Fitting an antibody to a Shewanella UPF0033 domain

How does an antibody grip a surface that mixes oily side chains, opposite charges and exposed backbone? That is the problem posed by the helices and loops of this UPF0033 domain-containing protein from Shewanella. Every structure and binding effect here is a computed estimate, plausible perhaps, but never measured.

The target sequence: MNMKTVDARGLSCPTPVVLTMQALEVAQDFKVLVDNPVALERITRMLKDKHNIVPSIENEGDDIIIHVQ

The starting antibody Fv: VH: QVQLVQSGAEVKKPGASVKVSCRASGYTFKYSVASWVRQAPGQGLEWMGWILPKIDDTDYSQKLQGRVTMTTDTSTNTVYMELRTLQSDDTAVYYCARSFYDEFDESGGTVMQVWGQGTTVTVSS VL: DVVMTQSPLSLPVTLGQPASISCRSSQSLLNSRGYYYLNWFQQGPGQSPRRLIYKASDRASGVPDRFSGSGSGTDFTLKISRVEAEDVGVYYCMQDLQTDNTFGGGTKVEIK

A model of the two together, with the target as the first chain:
């Protein structure tokens, strides 16, 4: 059982958002890894505003895990 | 094979606005980001901001925040940069550049991969 | 917020000889994926910039093998192994680790 993981840690905006959009086209259930609050904010806003998705957020040390659907 | 063609040179008076267009033609990837960079005469390159056309997400340099707006027309594969309240120190060549994302590139894409020819904007009284 | 400092400002070179350009960032450009988000651009006289190097050491498509990038942390170098007449112009480093991409001040390469 392999859930898709989008590793967007250390990437400058807007790349984490682009990778999340690409994942949305091929998966319904996945997670996105980011390591800064700006990426988190932009991804969650895009998910809510463009896709009507409210993801769950998990913190693991300095990493942020965005659970989509 | 992607080419970026920008609109022609403009001469403006202080206080006016300018809107520069940048049209992509040729083969393109599914996702792209457009960046705008300007170069005053004899000076280096200055980043102005980017737009992600697919969702109209933008980010602007702090220096230009409030005076710059970037927009897109996806039907013509064109992005626009409008700079308002022009001053003489806005005289520069304005470049668009695009970053394209390959669906198989797990490294997170590449920045400013293709550049337009530049648009000279002269602000004089 | 990341300051990029290039040296030298001007670099006169002899045709066929190597050239080296330095770029220093005010903070590390290493991301958590193990990449350095450092780019090099070349701008010939009267021309648009073109990308030479990304991720500190990867050559962009169509860039000749005589161009190479290296470095780590905050210190980066662009090398031209044998300078050709077409290499004249201004070279810029740029960081894309932060959302506000910032350029170095440029290094002008001239044939002496």
């Amino acid at each position: 059982m392999n859930m898709k993981t989008v590793d967007a840690r250390g990437l400058s905006c807007p790349t984490p958002v682009v990778l999340t959009m690409q994942a949305l086209e091929v998966a319904q259930d996945f997670k996105v890894l980011v390591d800064n609050p700006v990426a988190l904010e932009r991804i969650t806003r895009m998910l809510k505003d463009k896709h009507n998705i409210v993801p769950s957020i998990e913190n693991e040390g300095d990493d942020i895990i965005i659970h989509v659907q | 094979q992607v080419q970026l063609v920008q609109s022609g040179a403009e001469v403006k008076k202080p206080g006016a606005s300018v809107k520069v267009s940048c049209r992509a033609s040729g083969y393109t990837f599914k996702y792209s980001v457009a960046s705008w960079v300007r170069q005053a005469p004899g000076q280096g390159l200055e980043w102005m901001g980017w737009i992600l056309p697919k969702i109209d997400d933008t980010d602007y340099s702090q220096k230009l925040q409030g005076r710059v707006t970037m927009t897109t027309d996806t039907s013509t594969n064109t992005v626009y940069m409008e700079l308002r309240t022009l001053q003489s120190d806005d005289t520069a060549v304005y470049y668009c550049a695009r970053s394209f994302y390959d669906e198989f590139d797990e490294s997170g894409g590449t920045v400013m991969q293709v550049w337009g020819q530049g648009t000279t904007v002269t602000v004089s009284s | 917020d990341v300051v990029m400092t290039q040296s030298p400002l001007s670099l006169p070179v002899t045709l066929g000889q190597p050239a080296s350009i330095s770029c220093r960032s005010s903070q590390s450009l290493l991301n958590s994926r193990g990449y350095y988000y450092l780019n090099w651009f070349q701008q010939g006289p009267g021309q648009s910039p073109r990308r030479l190097i990304y991720k500190a050491s990867d050559r962009a498509s169509g860039v000749p093998d005589r161009f190479s990038g290296s470095g780590s942390g905050t210190d980066f170098t662009l090398k031209i192994s044998r300078v050709e007449a077409e290499d004249v112009g201004v070279y810029y480093c740029m960081q894309d680790l932060q959302t506000d991409n910032t350029f170095g001040g440029g290094t002008k390469v001239e044939i002496k």

Numbering is sequential along each chain. Antibody residues are marked heavy or light, and all others belong to the target. Each trial modifies the working design, the best so far.

Heavy E103 grazes Q22, light R33 hydrogen-bonds to the D7 backbone and rests against R9, and light Y35 has no lasting contact. What is the verdict on heavy E103R, light R33K and light Y35N together? Favourable; predicted binding goes up, and all three enter the working design. The heavy R103 backbone hydrogen-bonds to Q22, and light K33 forms a salt bridge with D7, though close to the like-charged R9. Light N35 stays unengaged. The new polar links may explain the gain.

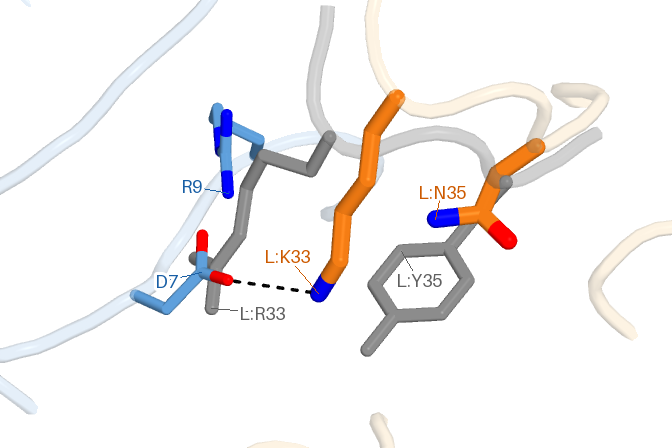
Light R33K and Y35N are shown with D7 and R9, with old side chains gray, new ones orange and target residues blue. Dashes in these pictures mark polar contacts in a single prediction; the description keeps to bonds found in a majority of the models.

Heavy G108 brushes L11, while light Y37 lies against G10 and L11 and hydrogen-bonds to D35 and N36. Do heavy G108F and light Y37F do anything to binding? Yes, they are predicted to weaken it. Heavy F108 finds no stable partner, and light F37 keeps only L11. Losing the tyrosine hydroxyl is a likely cost.

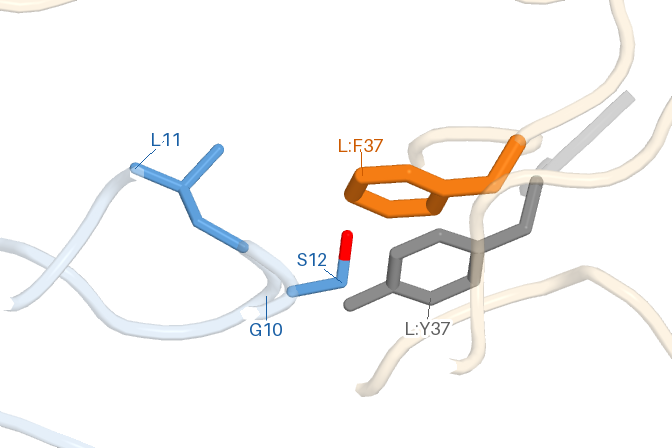
Light Y37F is shown with G10, L11 and S12.

Heavy F104 nestles among M3, V6, L19 and Q22, and heavy E106 hydrogen-bonds to the D7 backbone. Would heavy F104G and E106I be worth keeping? No, modelled binding declines sharply. The glycine makes only a backbone hydrogen bond to Q22, and the isoleucine turns to L11 and L19. That new packing apparently cannot replace the ring and the link to D7.

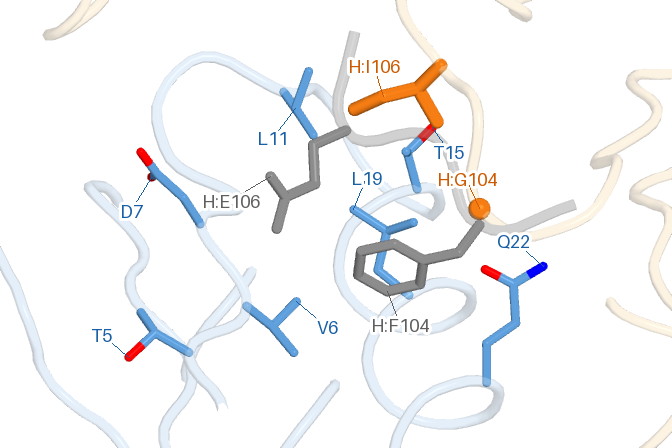
Heavy F104G and E106I are shown with V6, D7, L11, L19 and Q22.

Up, down or flat: where does binding go if that same ring and acid are replaced through heavy F104I and E106S? Far down, in the prediction. The isoleucine holds no steady contact, and the serine only skims L11 and L19. Being hydrophobic may not suffice at heavy 104, although the lost bond to D7 could share the blame.

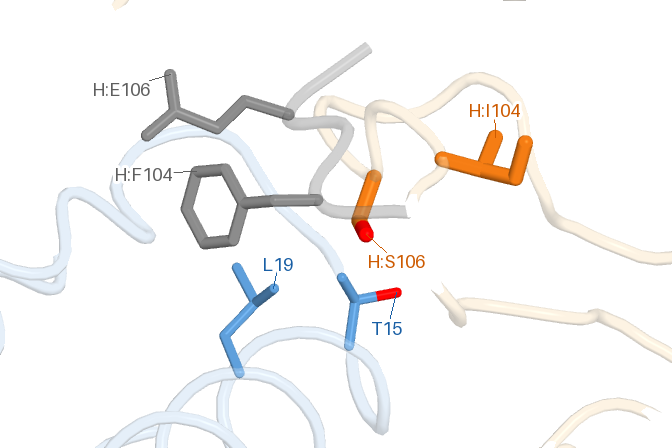
Heavy F104I and E106S are shown with T15 and L19.

Heavy Y101 hydrogen-bonds to T15 and covers T15 and V18. Imagine heavy Y101K combined with heavy F104L and light Y37F, which alter the rings beside M3 and G10 respectively. How would affinity compare? It is expected to be lower. The lysine disengages, the leucine meets V18 with a backbone bond to Q22, and light F37 touches only L11. Any of the three could contribute to the decline.

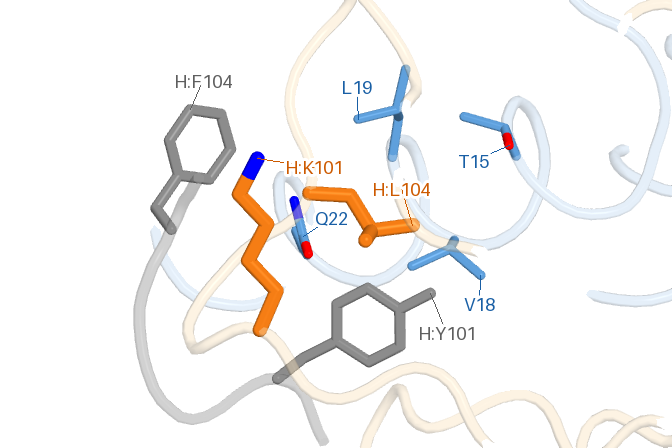
Heavy F104L and Y101K are shown with T15, V18, L19 and Q22.

Heavy Y31 spans V18, M21, Q22 and E25, hydrogen-bonding to the last; heavy Y101 holds T15 and V18; and heavy S107 grazes L11. What verdict do heavy Y31L, Y101S and S107F earn? Very unfavourable; computed binding drops steeply. The pose shifts, the leucine keeps just V18 and Q22, and the serine loses contact. Heavy F107 takes over T15 and V18, which suggests that merely covering this patch is insufficient.

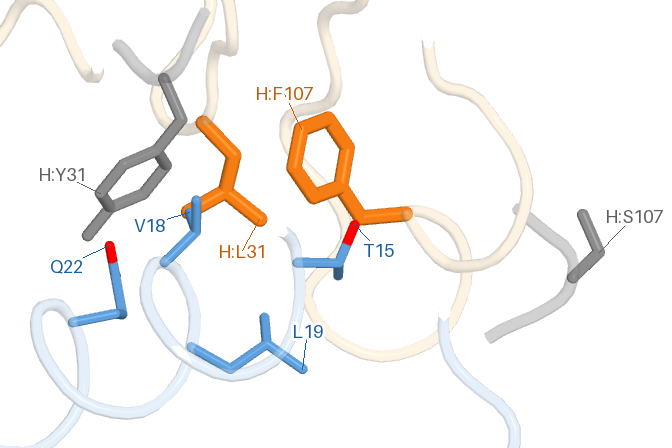
Heavy Y31L and S107F are shown with T15, V18, L19 and Q22.

Heavy K30 forms a salt bridge with E25, heavy I55 fits against M21, M46 and K50, and heavy R103 bonds to Q22 through its backbone. Do heavy K30L, I55V and R103N affect binding at all? Yes, they greatly weaken it in the model. The leucine cannot pair with E25, the shorter valine reaches only M21, and the asparagine hardly meets Q22. Losses of charge pairing and packing probably add up.

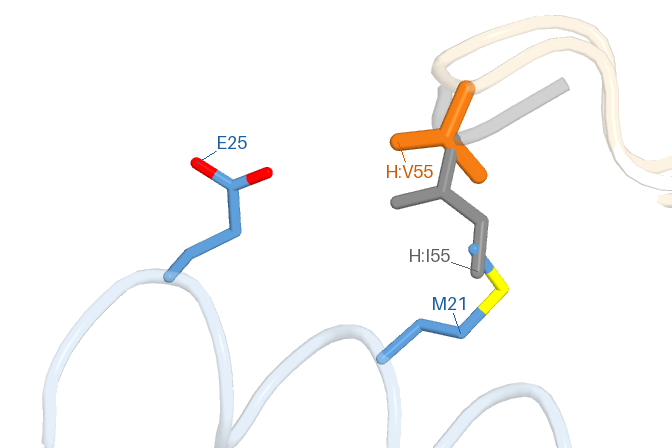
Heavy I55V is shown with M21 and E25.

Light D96 hydrogen-bonds to S12, while heavy I55 sits among M21, M46 and K50. If heavy I55F and light D96A were adopted, would they deserve to stay? No, predicted binding declines heavily. The phenylalanine retains only M21, and the alanine gives up the hydrogen bond. Since both smaller and larger replacements lose M46 and K50, shape seems to matter at heavy 55.

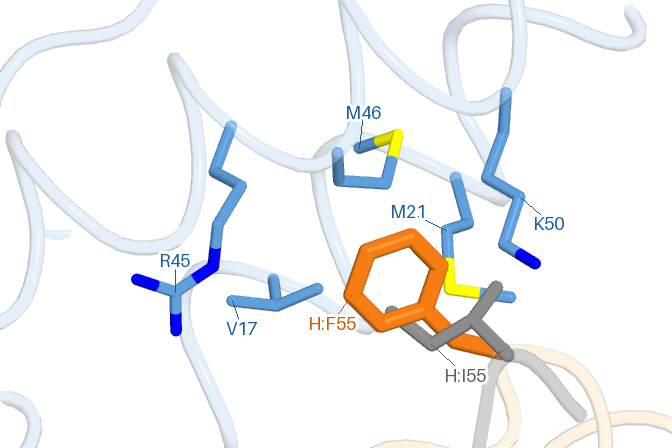
Heavy I55F is shown with V17, M21, R45, M46 and K50.

Heavy L52 touches V17, V18 and M21, and light N31 rests on G10. Do heavy L52W and light N31T send binding up, send it down or leave it flat? Flat, as computed, so the working design stands. The tryptophan adds C13, P14 and R42 but leaves V18, and the threonine keeps G10. Meanwhile heavy W50 loses R42 and heavy D57 loses its salt bridge with R45, so gains and losses may cancel.

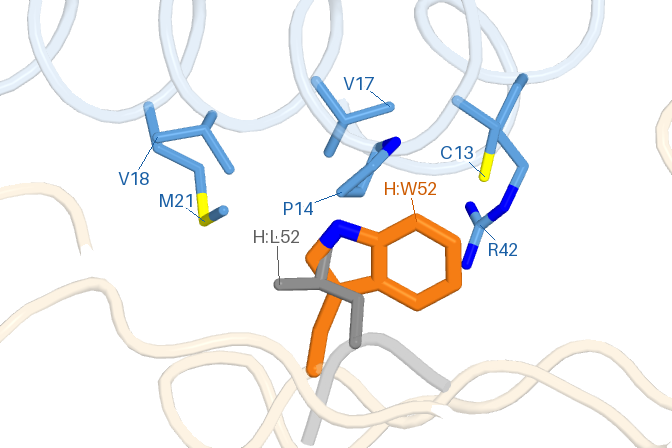
Heavy L52W is shown with C13, P14, V17, V18, M21 and R42.

Picture a version with heavy K30N, heavy Y101R and light Y37F, replacing the partners of E25, of T15, and of D35 and N36. How would its affinity compare? Much lower, by prediction. The asparagine only brushes M21, the arginine finds no lasting partner, and the phenylalanine keeps L11 alone. Removing polar links across the site is the likely cause.

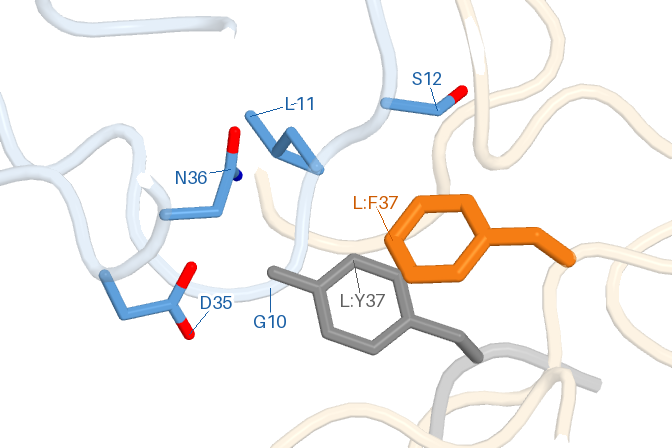
Light Y37F is shown with G10, L11, S12, D35 and N36.

Light N31 lies on G10, and light S32 hydrogen-bonds to D63. How should light N31S and S32W be judged? Unfavourably; modelled binding falls a long way. Light S31 scarcely reaches G10, while the tryptophan settles on D7 and R9 and bonds to the R9 backbone. Heavy E106 loses its hold on D7, so the bulky ring may be displacing a useful partner.

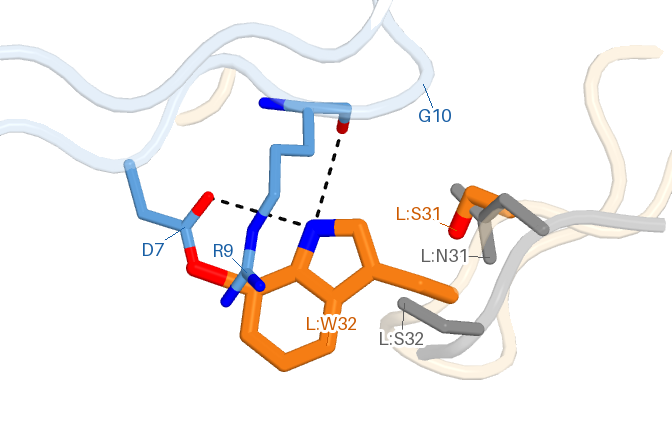
Light S32W and N31S are shown with D7, R9 and G10.

Heavy Y101 hydrogen-bonds to T15, light Y37 to D35 and N36, and light D96 to S12. Do heavy Y101I, light Y37F and light D96G make any difference? Yes, predicted binding is far weaker. The isoleucine still covers T15 and V18 and adds a backbone bond to Q22, the phenylalanine moves to S12, and the glycine bonds to S12 through backbone. These contacts seem a poor exchange for the polar side chains.

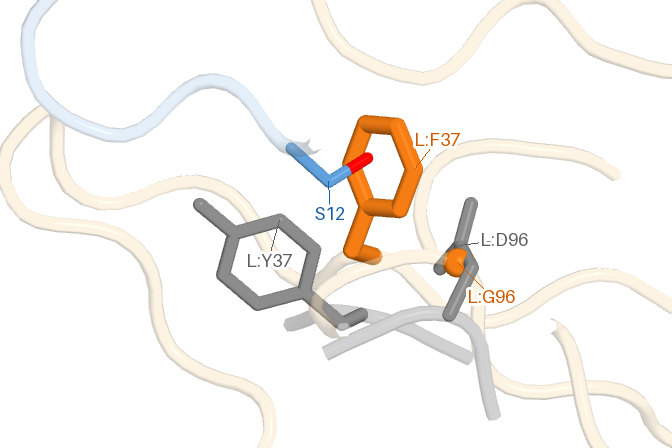
Light Y37F and D96G are shown with S12.

Heavy K30 and heavy D59 form salt bridges with E25 and R42, and heavy Y101 lies over T15 and V18. Are heavy K30T, D59N and Y101K worth adopting? No, binding is expected to decline. The threonine and lysine make no stable contact, and the asparagine just skims R42. Heavy R103 picks up E25, but apparently cannot make up for the losses.

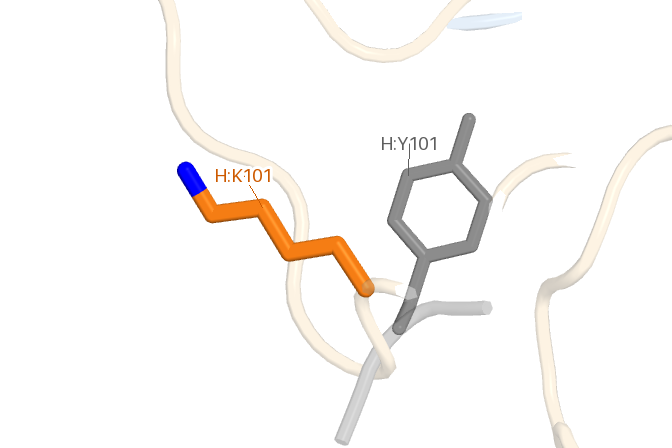
Heavy Y101K is shown with no target residue near enough to draw.

Heavy S107 only brushes L11, and light T99 only brushes V38. Up, down or flat for heavy S107T with light T99D? Up, in the prediction, and both mutations join the working design. Light D99 lies against C13 and hydrogen-bonds to its backbone, while heavy T107 remains marginal. Light N31 and K33 also gain bonds to the backbone of G10 and D7. A carboxylate suits exposed backbone NH groups, making the aspartate the likelier contributor, though it is not tested alone.

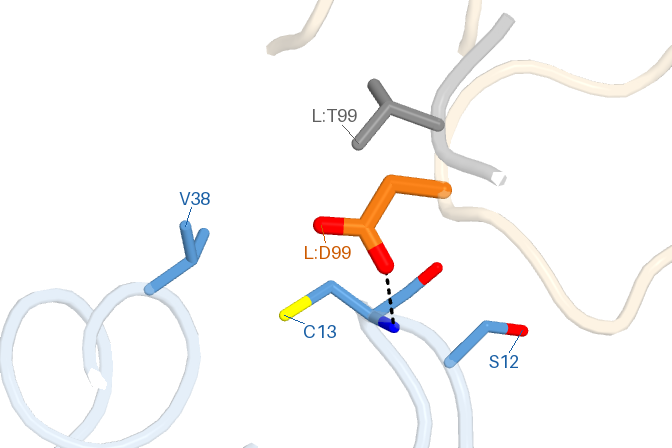
Light T99D is shown with S12, C13 and V38.

Heavy Y31 still spans V18, M21, Q22 and E25, light Y37 now merely grazes G10 and L11, and light D100 has no steady partner. Suppose a version differs only by heavy Y31I, light Y37R and light D100E. How would its affinity compare? Higher, as modelled, and all three are carried forward. The isoleucine sits on the hydrophobic V18 and M21, while neither new light residue engages the target. Heavy K54 replaces heavy K30 in pairing with E25, and heavy D102 gains a backbone bond to Q22, though heavy Y101 loses its bond to T15. This rearrangement may help, but the contacts do not single out a cause.

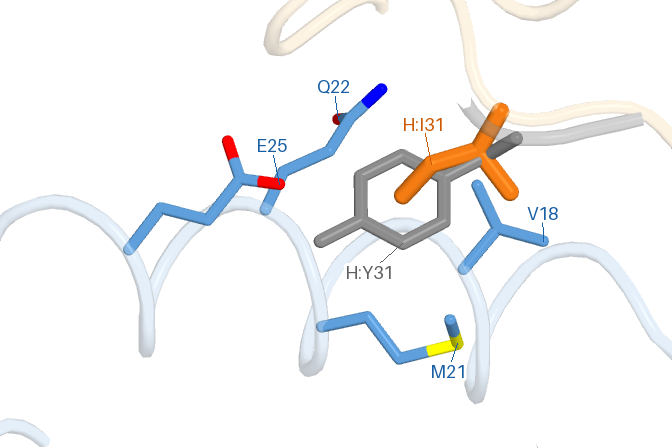
Heavy Y31I is shown with V18, M21, Q22 and E25.

Heavy T58 bonds to R42 through its backbone, heavy F104 now meets M3, Q22 and V26, and light D99 holds C13. What is the verdict on heavy T58Y, heavy F104Y and light D99W? Strongly unfavourable; predicted binding goes well down. Heavy Y58 preserves the backbone bond, but heavy Y104 shifts to K4 and light W99 only skims S12 and C13. The latter two changes probably account for the drop.

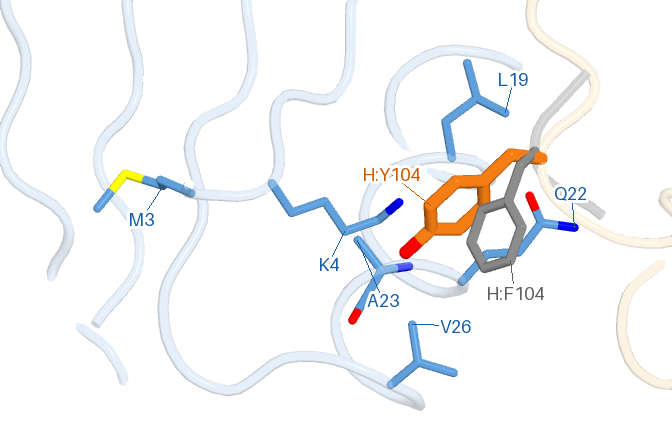
Heavy F104Y is shown with M3, K4, Q22 and V26.

With heavy T58 bonded to R42, heavy Y101 against T15 and V18, and light D99 bonded to C13, do heavy T58P, heavy Y101V and light D99G change binding? Yes, they are computed to weaken it greatly. The proline and glycine lose those hydrogen bonds, and the valine makes no lasting contact. Heavy F104 moves onto T15 and V18, seemingly without repairing the damage.

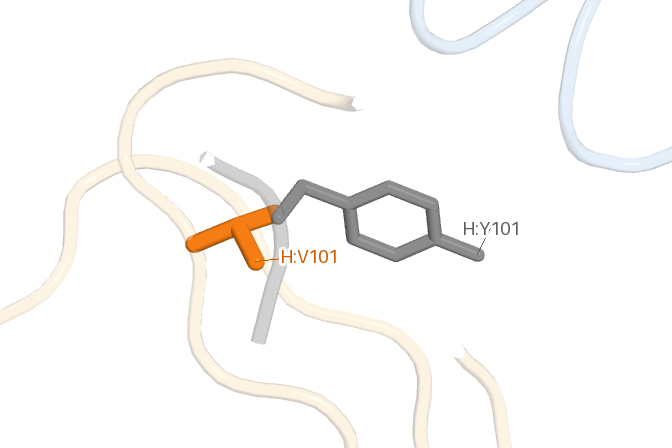
Heavy Y101V is shown with no target residue within drawing range.

Which design comes out best? The one from trial 15, carrying heavy Y31I, E103R and S107T with light R33K, Y35N, Y37R, T99D and D100E. It is predicted to bind far better than the start, and its interface is modelled with confidence.

Its sequence: VH: QVQLVQSGAEVKKPGASVKVSCRASGYTFKISVASWVRQAPGQGLEWMGWILPKIDDTDYSQKLQGRVTMTTDTSTNTVYMELRTLQSDDTAVYYCARSFYDRFDETGGTVMQVWGQGTTVTVSS VL: DVVMTQSPLSLPVTLGQPASISCRSSQSLLNSKGNYRLNWFQQGPGQSPRRLIYKASDRASGVPDRFSGSGSGTDFTLKISRVEAEDVGVYYCMQDLQDENTFGGGTKVEIK

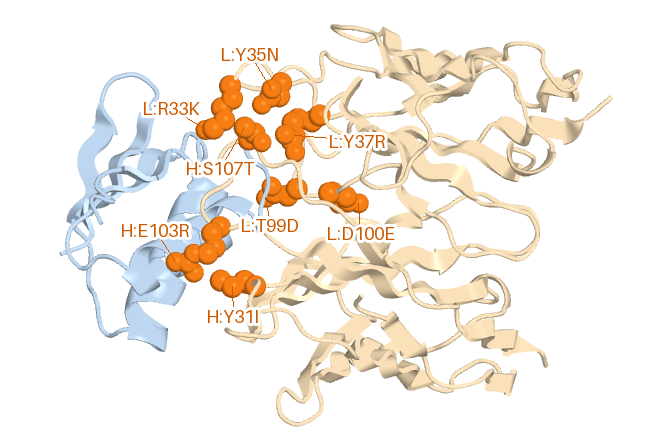
The final complex is shown with the target pale blue, the antibody pale orange and the side chains that differ from the start as orange spheres.

So what does this target want? Because mutations always come in groups, each preference is an inference. The predictions favour close hydrophobic packing along the helix bearing V18 and M21: isoleucine at heavy 31 and 55, leucine at heavy 52 (tryptophan seems tolerated) and tyrosine at heavy 101. Heavy V33 and W50 cover P14, and phenylalanine at heavy 104 reaches M3, Q22 and V26.

Around that core, they favour complementary charges: heavy K54 and R103 for E25, heavy D57 and D59 for the patch formed by R42 and R45, and light K33 for D7. The stretch from D7 to C13 is best served by hydrogen-bonding partners at heavy 106 and light 31, 32, 96 and 99. Combinations that replace heavy Y101, F104 or I55, remove the acids at heavy 106 or light 96 and 99, or put tryptophan at light 32 all fare worse in the predictions. So do those containing light Y37F, although that tyrosine appears dispensable once its hydrogen bonds have lapsed.